# Side-chain changes in a minibinder against 8-oxo-dGTP diphosphatase

The target is a bacterial 8-oxo-dGTP diphosphatase: MSSADAPRQRIAVVGAAIVQGDRCLAAQRSAQMPLPLQWEFPGGKVELGEDPRAALRRELREELGVDVEVGELLGTGSARQGEVEIVLDVYLARLVGGELHPREHARVGWFTAEELRGLEWAEADVPAVERVCGMLEGERRERPSDPSTA

The starting minibinder is: QKSRDSYDAELSFLEFVIPQHQKAIKRLKAALAADKGKDAPELREQLQALQKNYKLWKKEYEKVKREKEQQ

All structures and outcomes here come from computational prediction, with nothing measured in an assay.

1. A9I/R27K gives a predicted gain over the starting design. In the binder's first helix, Ala9 only grazes target Glu83, whereas the larger Ile9 packs against target Arg8. Lys27 preserves the salt bridge that Arg27 makes with target Glu120. The added packing is a plausible cause, though neither change is tested alone. This variant becomes the reference.

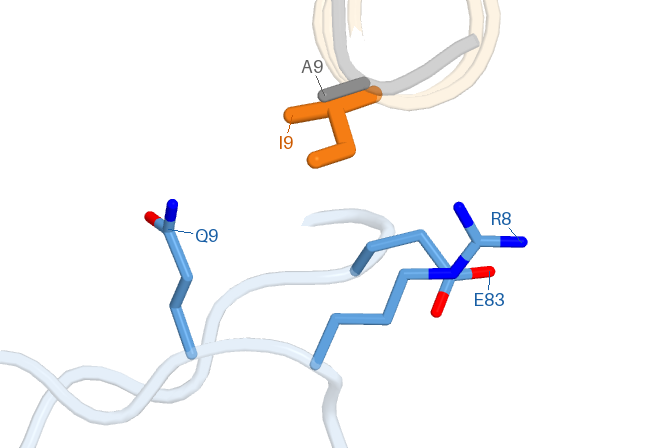
A9I beside target Arg8, Gln9 and Glu83, with the old side chain gray, the new one orange and target residues blue. In every panel, a dashed line is a polar contact in that particular model; the discussion ignores those that don't recur across predictions.

2. D5E/F13Y/F16A brings a predicted gain, and all three changes carry forward. Binder Glu5 retains the salt bridge to target Arg8. Position 13 trades target Pro34 for the strand residues Gln81 and Val84, while Ala16 gives up target Leu35 but keeps Gln81. Binder Ile9 and Val17 also reach Glu83 and Gln81, respectively. Removing the ring at 16 may let the helix settle against this part of the target.

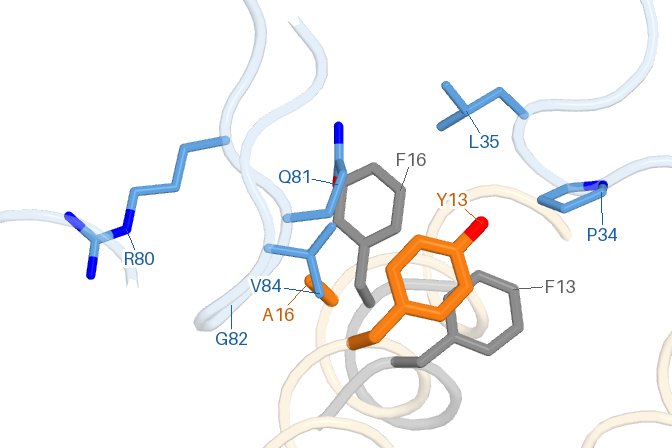
F13Y and F16A with target Pro34, Leu35, Gln81 and Val84.

3. For S12T/A49I, the result is a large predicted loss. In the reference, binder Ser12 fits against the target loop at Gly82 and Glu83, hydrogen-bonding to the Glu83 backbone, and Ala49 in the second helix brushes target Ala31. Either branched replacement might crowd its site, but the variant has no reliable binding pose to show which.

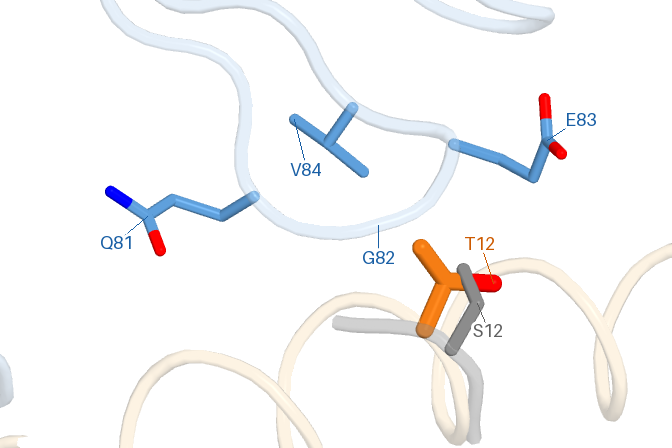
S12T overlaid on the reference pose, near target Gly82 and Glu83.

4. A49E/N53A yields a predicted gain and becomes the reference. Binder Glu49 is long and polar enough to hydrogen-bond with target Gln32, while Ala53 only skims Ala31 and Gln32, where Asn53 was packed. Binder Val17 leaves Gln81, but Gln20 adds hydrogen bonds to target Gln81 and the Leu35 backbone, and His21 to the Met33 backbone. A smaller residue at 53 may let these polar groups line up.

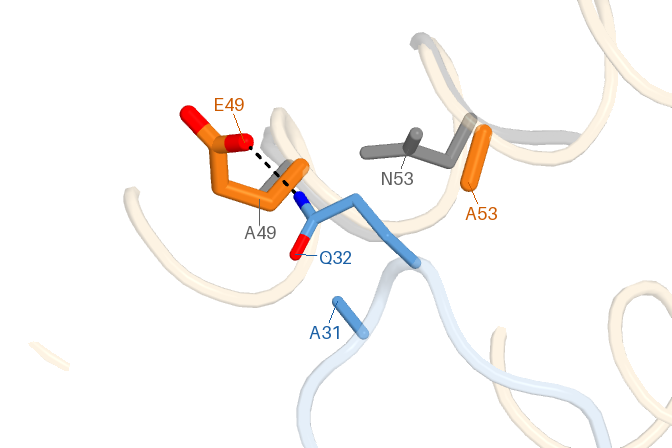
N53A and A49E facing target Ala31 and Gln32.

5. A large predicted loss follows S12N/W57V. Binder Asn12 still touches target Glu83 but lacks serine's backbone hydrogen bond and Gly82 contact. Valine cannot replace binder Trp57, which packs on target Pro34 and hydrogen-bonds to the Gln32 backbone. Binder Tyr13 also shifts from Gln81 and Val84 to Pro34. Both changes remove a hydrogen bond, so either could be responsible.

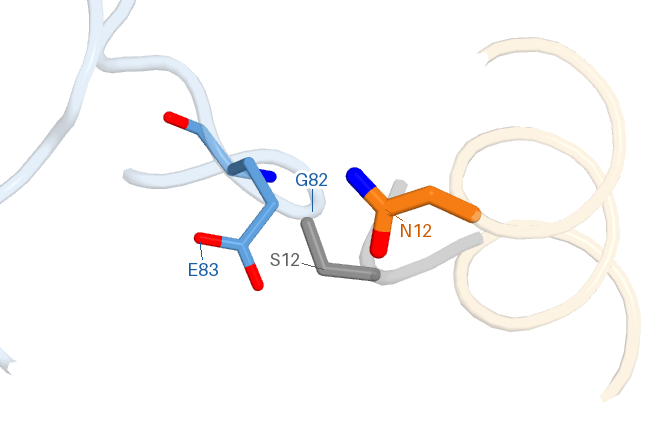
S12N next to target Gly82 and Glu83.

6. E5S/Y13Q/A53Y also produces a large predicted loss. Binder Ser5 drops an already faint contact with target Arg8, and Gln13 loses the aromatic ring's packing on Gln81 and Val84. Tyr53 does press against target Ala31 and Gln32, but neighboring binder Glu49 loses its hydrogen bond, as do Gln20 with Gln81 and His21 with Met33. Bulk at 53 may disturb more than it adds.

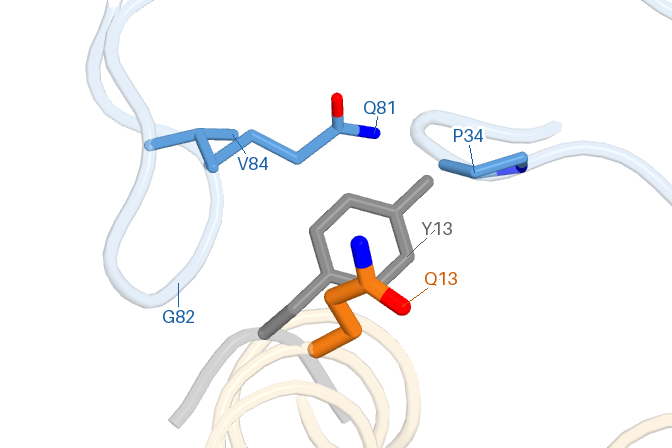
Y13Q among target Pro34, Gln81, Gly82 and Val84.

7. With A16V/A53V, the predicted loss is large. Binder Val53 packs more fully on target Ala31 and Gln32, yet Val16 loses alanine's contact with Gln81, and binder Ser12 comes away from the Gly82–Glu83 loop. The extra methyl groups at one or both sites may prevent a close approach.

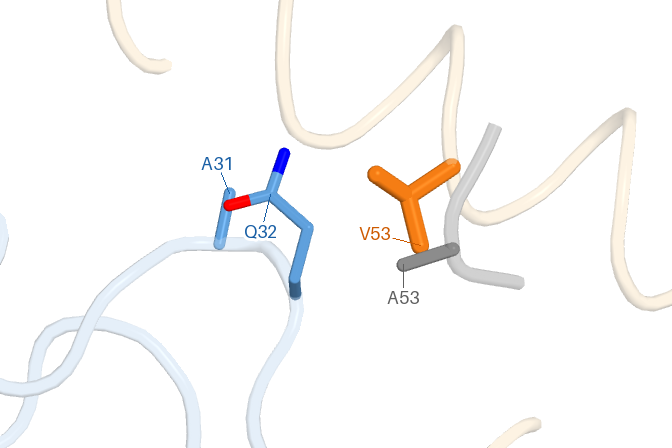
A53V against target Ala31 and Gln32.

8. A16N/Q20R results in a large predicted loss. Binder Asn16 stays on target Gln81 and Arg20 on Leu35, but the hydrogen bonds from Gln20 to both residues disappear. Glutamine's amide can both donate and accept, whereas the longer arginine side chain only donates, which may suit this site poorly. Binder Glu49 and Trp57 also lose their bonds to target Gln32.

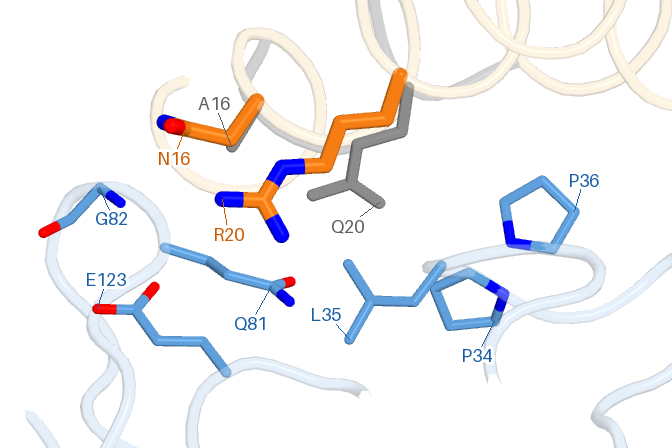
Q20R and A16N near target Pro34, Leu35, Pro36 and Gln81.

9. I9L/E49D leads to a predicted loss. Binder Leu9 covers target Arg8 and Glu83 as isoleucine does, although Ser12 slips off Gly82 and Tyr13 off Val84. Binder Asp49 keeps the charge but loses the hydrogen bond to target Gln32, probably because it is one carbon shorter.

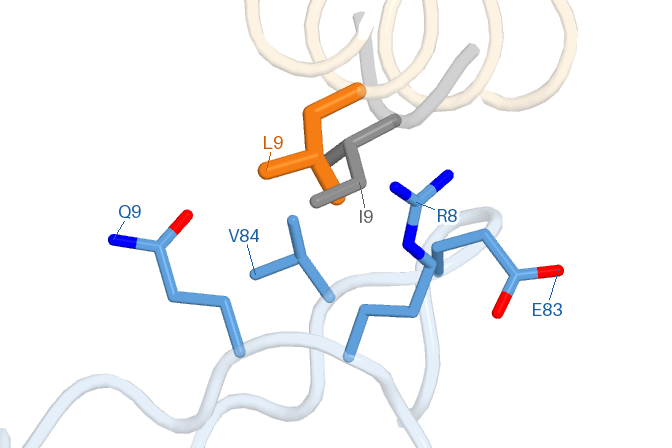
I9L with target Arg8, Gln9, Glu83 and Val84.

10. The pair E49K/L50E causes a large predicted loss, leaving no dependable pose. In the reference, binder Leu50 rests on target Ala31, Pro36 and Leu37, a nonpolar patch likely to be unfavorable for a carboxylate. Lysine at 49 also removes the acceptor that pairs with target Gln32. The two effects cannot be separated.

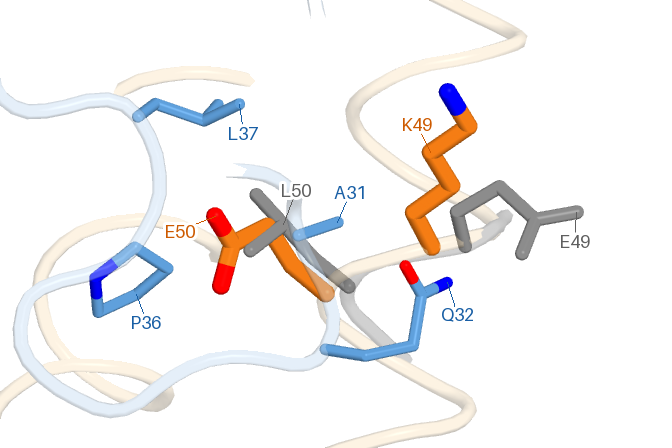
L50E and E49K overlaid on the reference pose, with target Ala31, Gln32, Pro36 and Leu37.

11. Y13N/L28I registers a predicted loss. Binder Asn13 finds a hydrogen bond to the target Glu83 backbone but abandons the packing on Gln81 and Val84, and Ser12 loses Gly82. Binder Ile28 gives up only a marginal contact with target Leu37. The new bond seemingly fails to make up for the missing ring.

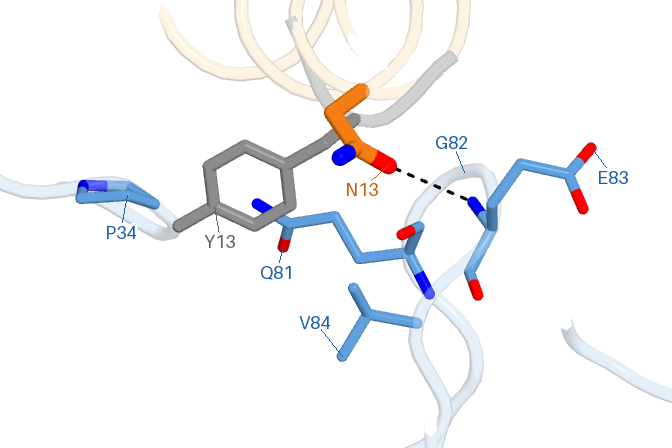
Y13N near target Gln81, Gly82, Glu83 and Val84.

12. S12A/H21A incurs a large predicted loss. The variant lacks both the binder Ser12 hydroxyl and the His21 ring, which in the reference packs on target Pro36 and hydrogen-bonds to the backbones of Ala31 and Met33. No trustworthy pose emerges, plausibly because alanine can supply neither anchor to these target loops.

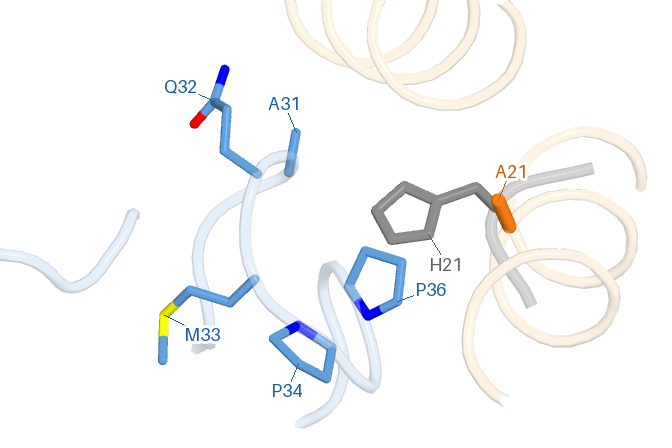
H21A beside target Ala31, Met33, Pro34 and Pro36.

13. The outcome of E5N/V17M/E49A is a large predicted loss. Binder Met17 stays on target Pro34, but Asn5 leaves Arg8 and Ala49 cannot hydrogen-bond to Gln32. Binder Ser12 loses its Glu83 backbone bond and Gly82 contact, and Tyr13 loses Val84. The damage spans both helices and cannot be assigned to one change.

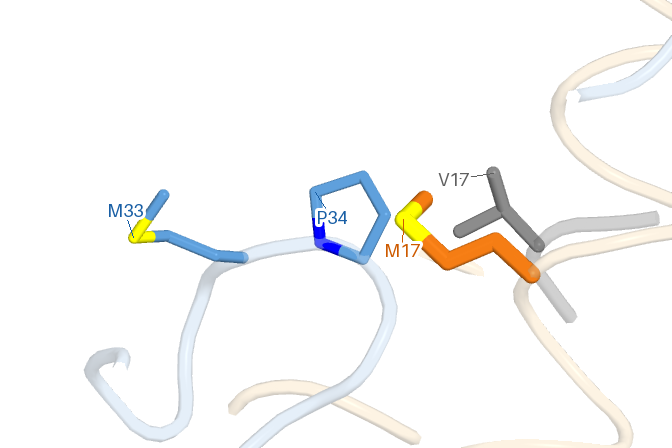
V17M with target Met33 and Pro34.

14. P19K/L28Q gives a predicted gain and is the new reference. Binder position 19 has no lasting target contact before or after, and Gln28 grazes target Leu37 just as leucine does, so local contacts do not explain the result. Binder Glu5 does regain its salt bridge to target Arg8. Removing a proline may regularize the first helix and position its end better.

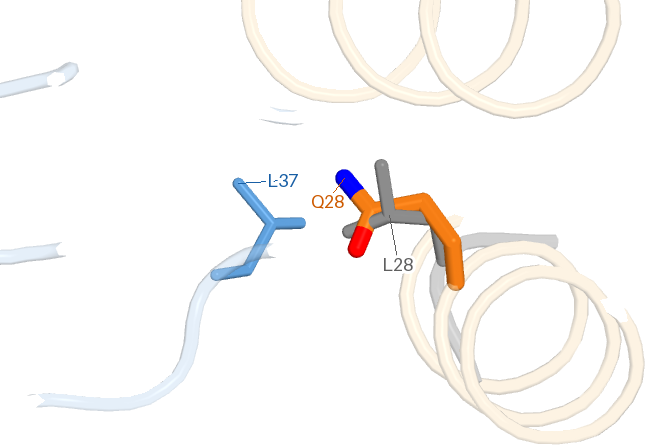
L28Q near target Leu37.

15. From E5F/A53K comes a large predicted loss. Binder Phe5 cannot form the salt bridge to target Arg8 and finds no steady substitute. Nearby, binder Ile9 leaves Arg8 and Glu83, and Ser12 leaves Gly82. Lys53 packs on target Gln32, but once again added bulk here accompanies a poorer prediction.

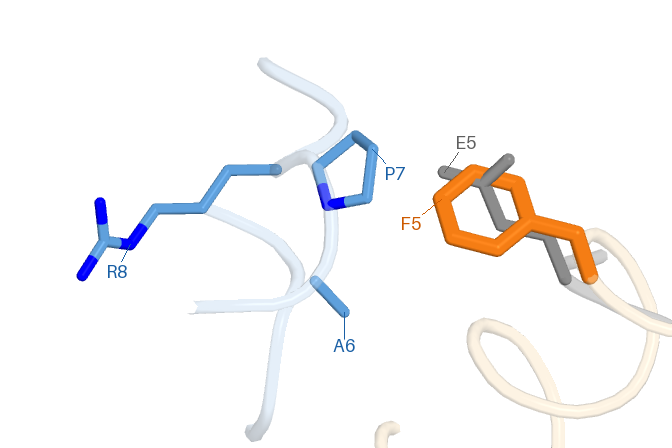
E5F alongside target Ala6, Pro7 and Arg8.

16. I9V/A53G leaves the prediction essentially unchanged, so the reference stays. Binder Val9 still packs on target Arg8 and Glu83, and Gly53 keeps a light touch on Gln32. Both sites appear to tolerate a slightly smaller residue.

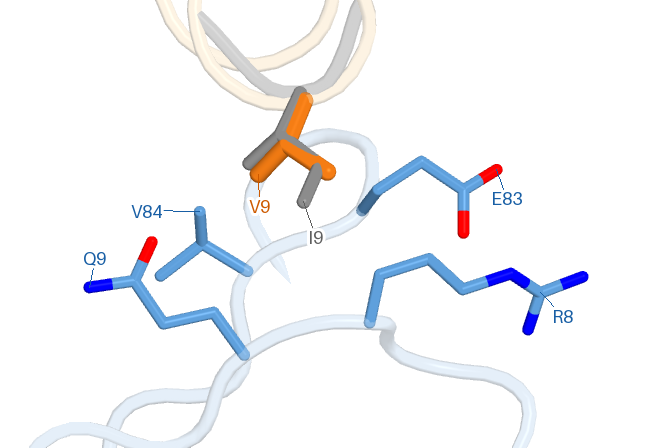
I9V beside target Arg8, Gln9, Glu83 and Val84.

17. S12T/A53R shows a large predicted loss. Despite retaining a hydroxyl, binder Thr12 holds neither target Gly82 nor Glu83, suggesting that its methyl group fits poorly. Binder Glu5 and Ile9 lose Arg8, and Tyr13 loses Val84. Arg53 packs on target Gln32 and may share the blame.

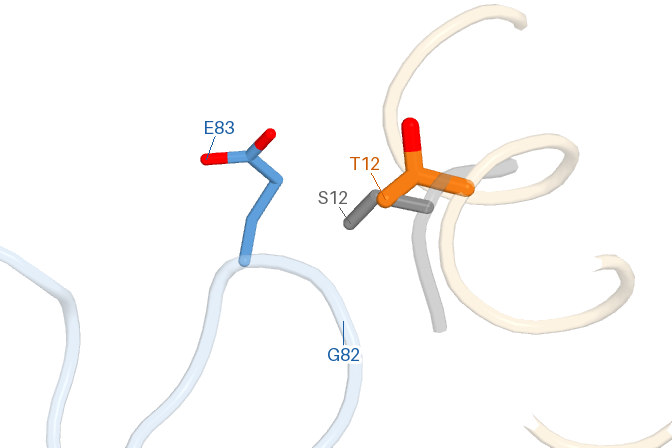
S12T at target Gly82 and Glu83.

The best design is variant 14, which carries D5E/A9I/F13Y/F16A/P19K/R27K/L28Q/A49E/N53A. It has a confidently modelled interface and a large predicted gain over the start.

Its sequence is: QKSRESYDIELSYLEAVIKQHQKAIKKQKAALAADKGKDAPELREQLQELQKAYKLWKKEYEKVKREKEQQ

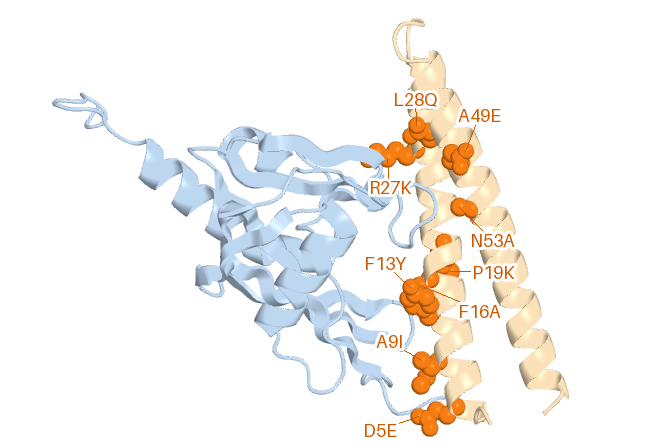
The final complex, with the target pale blue, the binder pale orange and side chains that differ from the start shown as orange spheres.

Because the changes always come in groups, preferences at single positions remain inferences. Along the binder's first helix, the predictions favor an acid at 5 and a branched nonpolar residue at 9, both facing target Arg8. They favor Ser12 against the Gly82–Glu83 loop, Tyr13 over Gln81 and Val84, and a small Ala16 beside Gln81. Binder Val17, Gln20 and His21 meet the target's Ala31–Pro36 loop through packing and backbone hydrogen bonds, while a positive charge at 27 pairs with target Glu120. Lysine at 19 and glutamine at 28 are favored as a pair, with little direct contact.

On the binder's second helix, the predictions favor Glu49 reaching target Gln32, nonpolar Leu50 on Ala31, Pro36 and Leu37, alanine or glycine at 53, and Trp57 against Pro34 and the Gln32 backbone. They disfavor replacing binder Ser12, removing the ring at 13, enlarging 16 or 53, shortening Glu49, charging position 50, or giving up the hydrogen-bonding groups of Gln20, His21 and Trp57.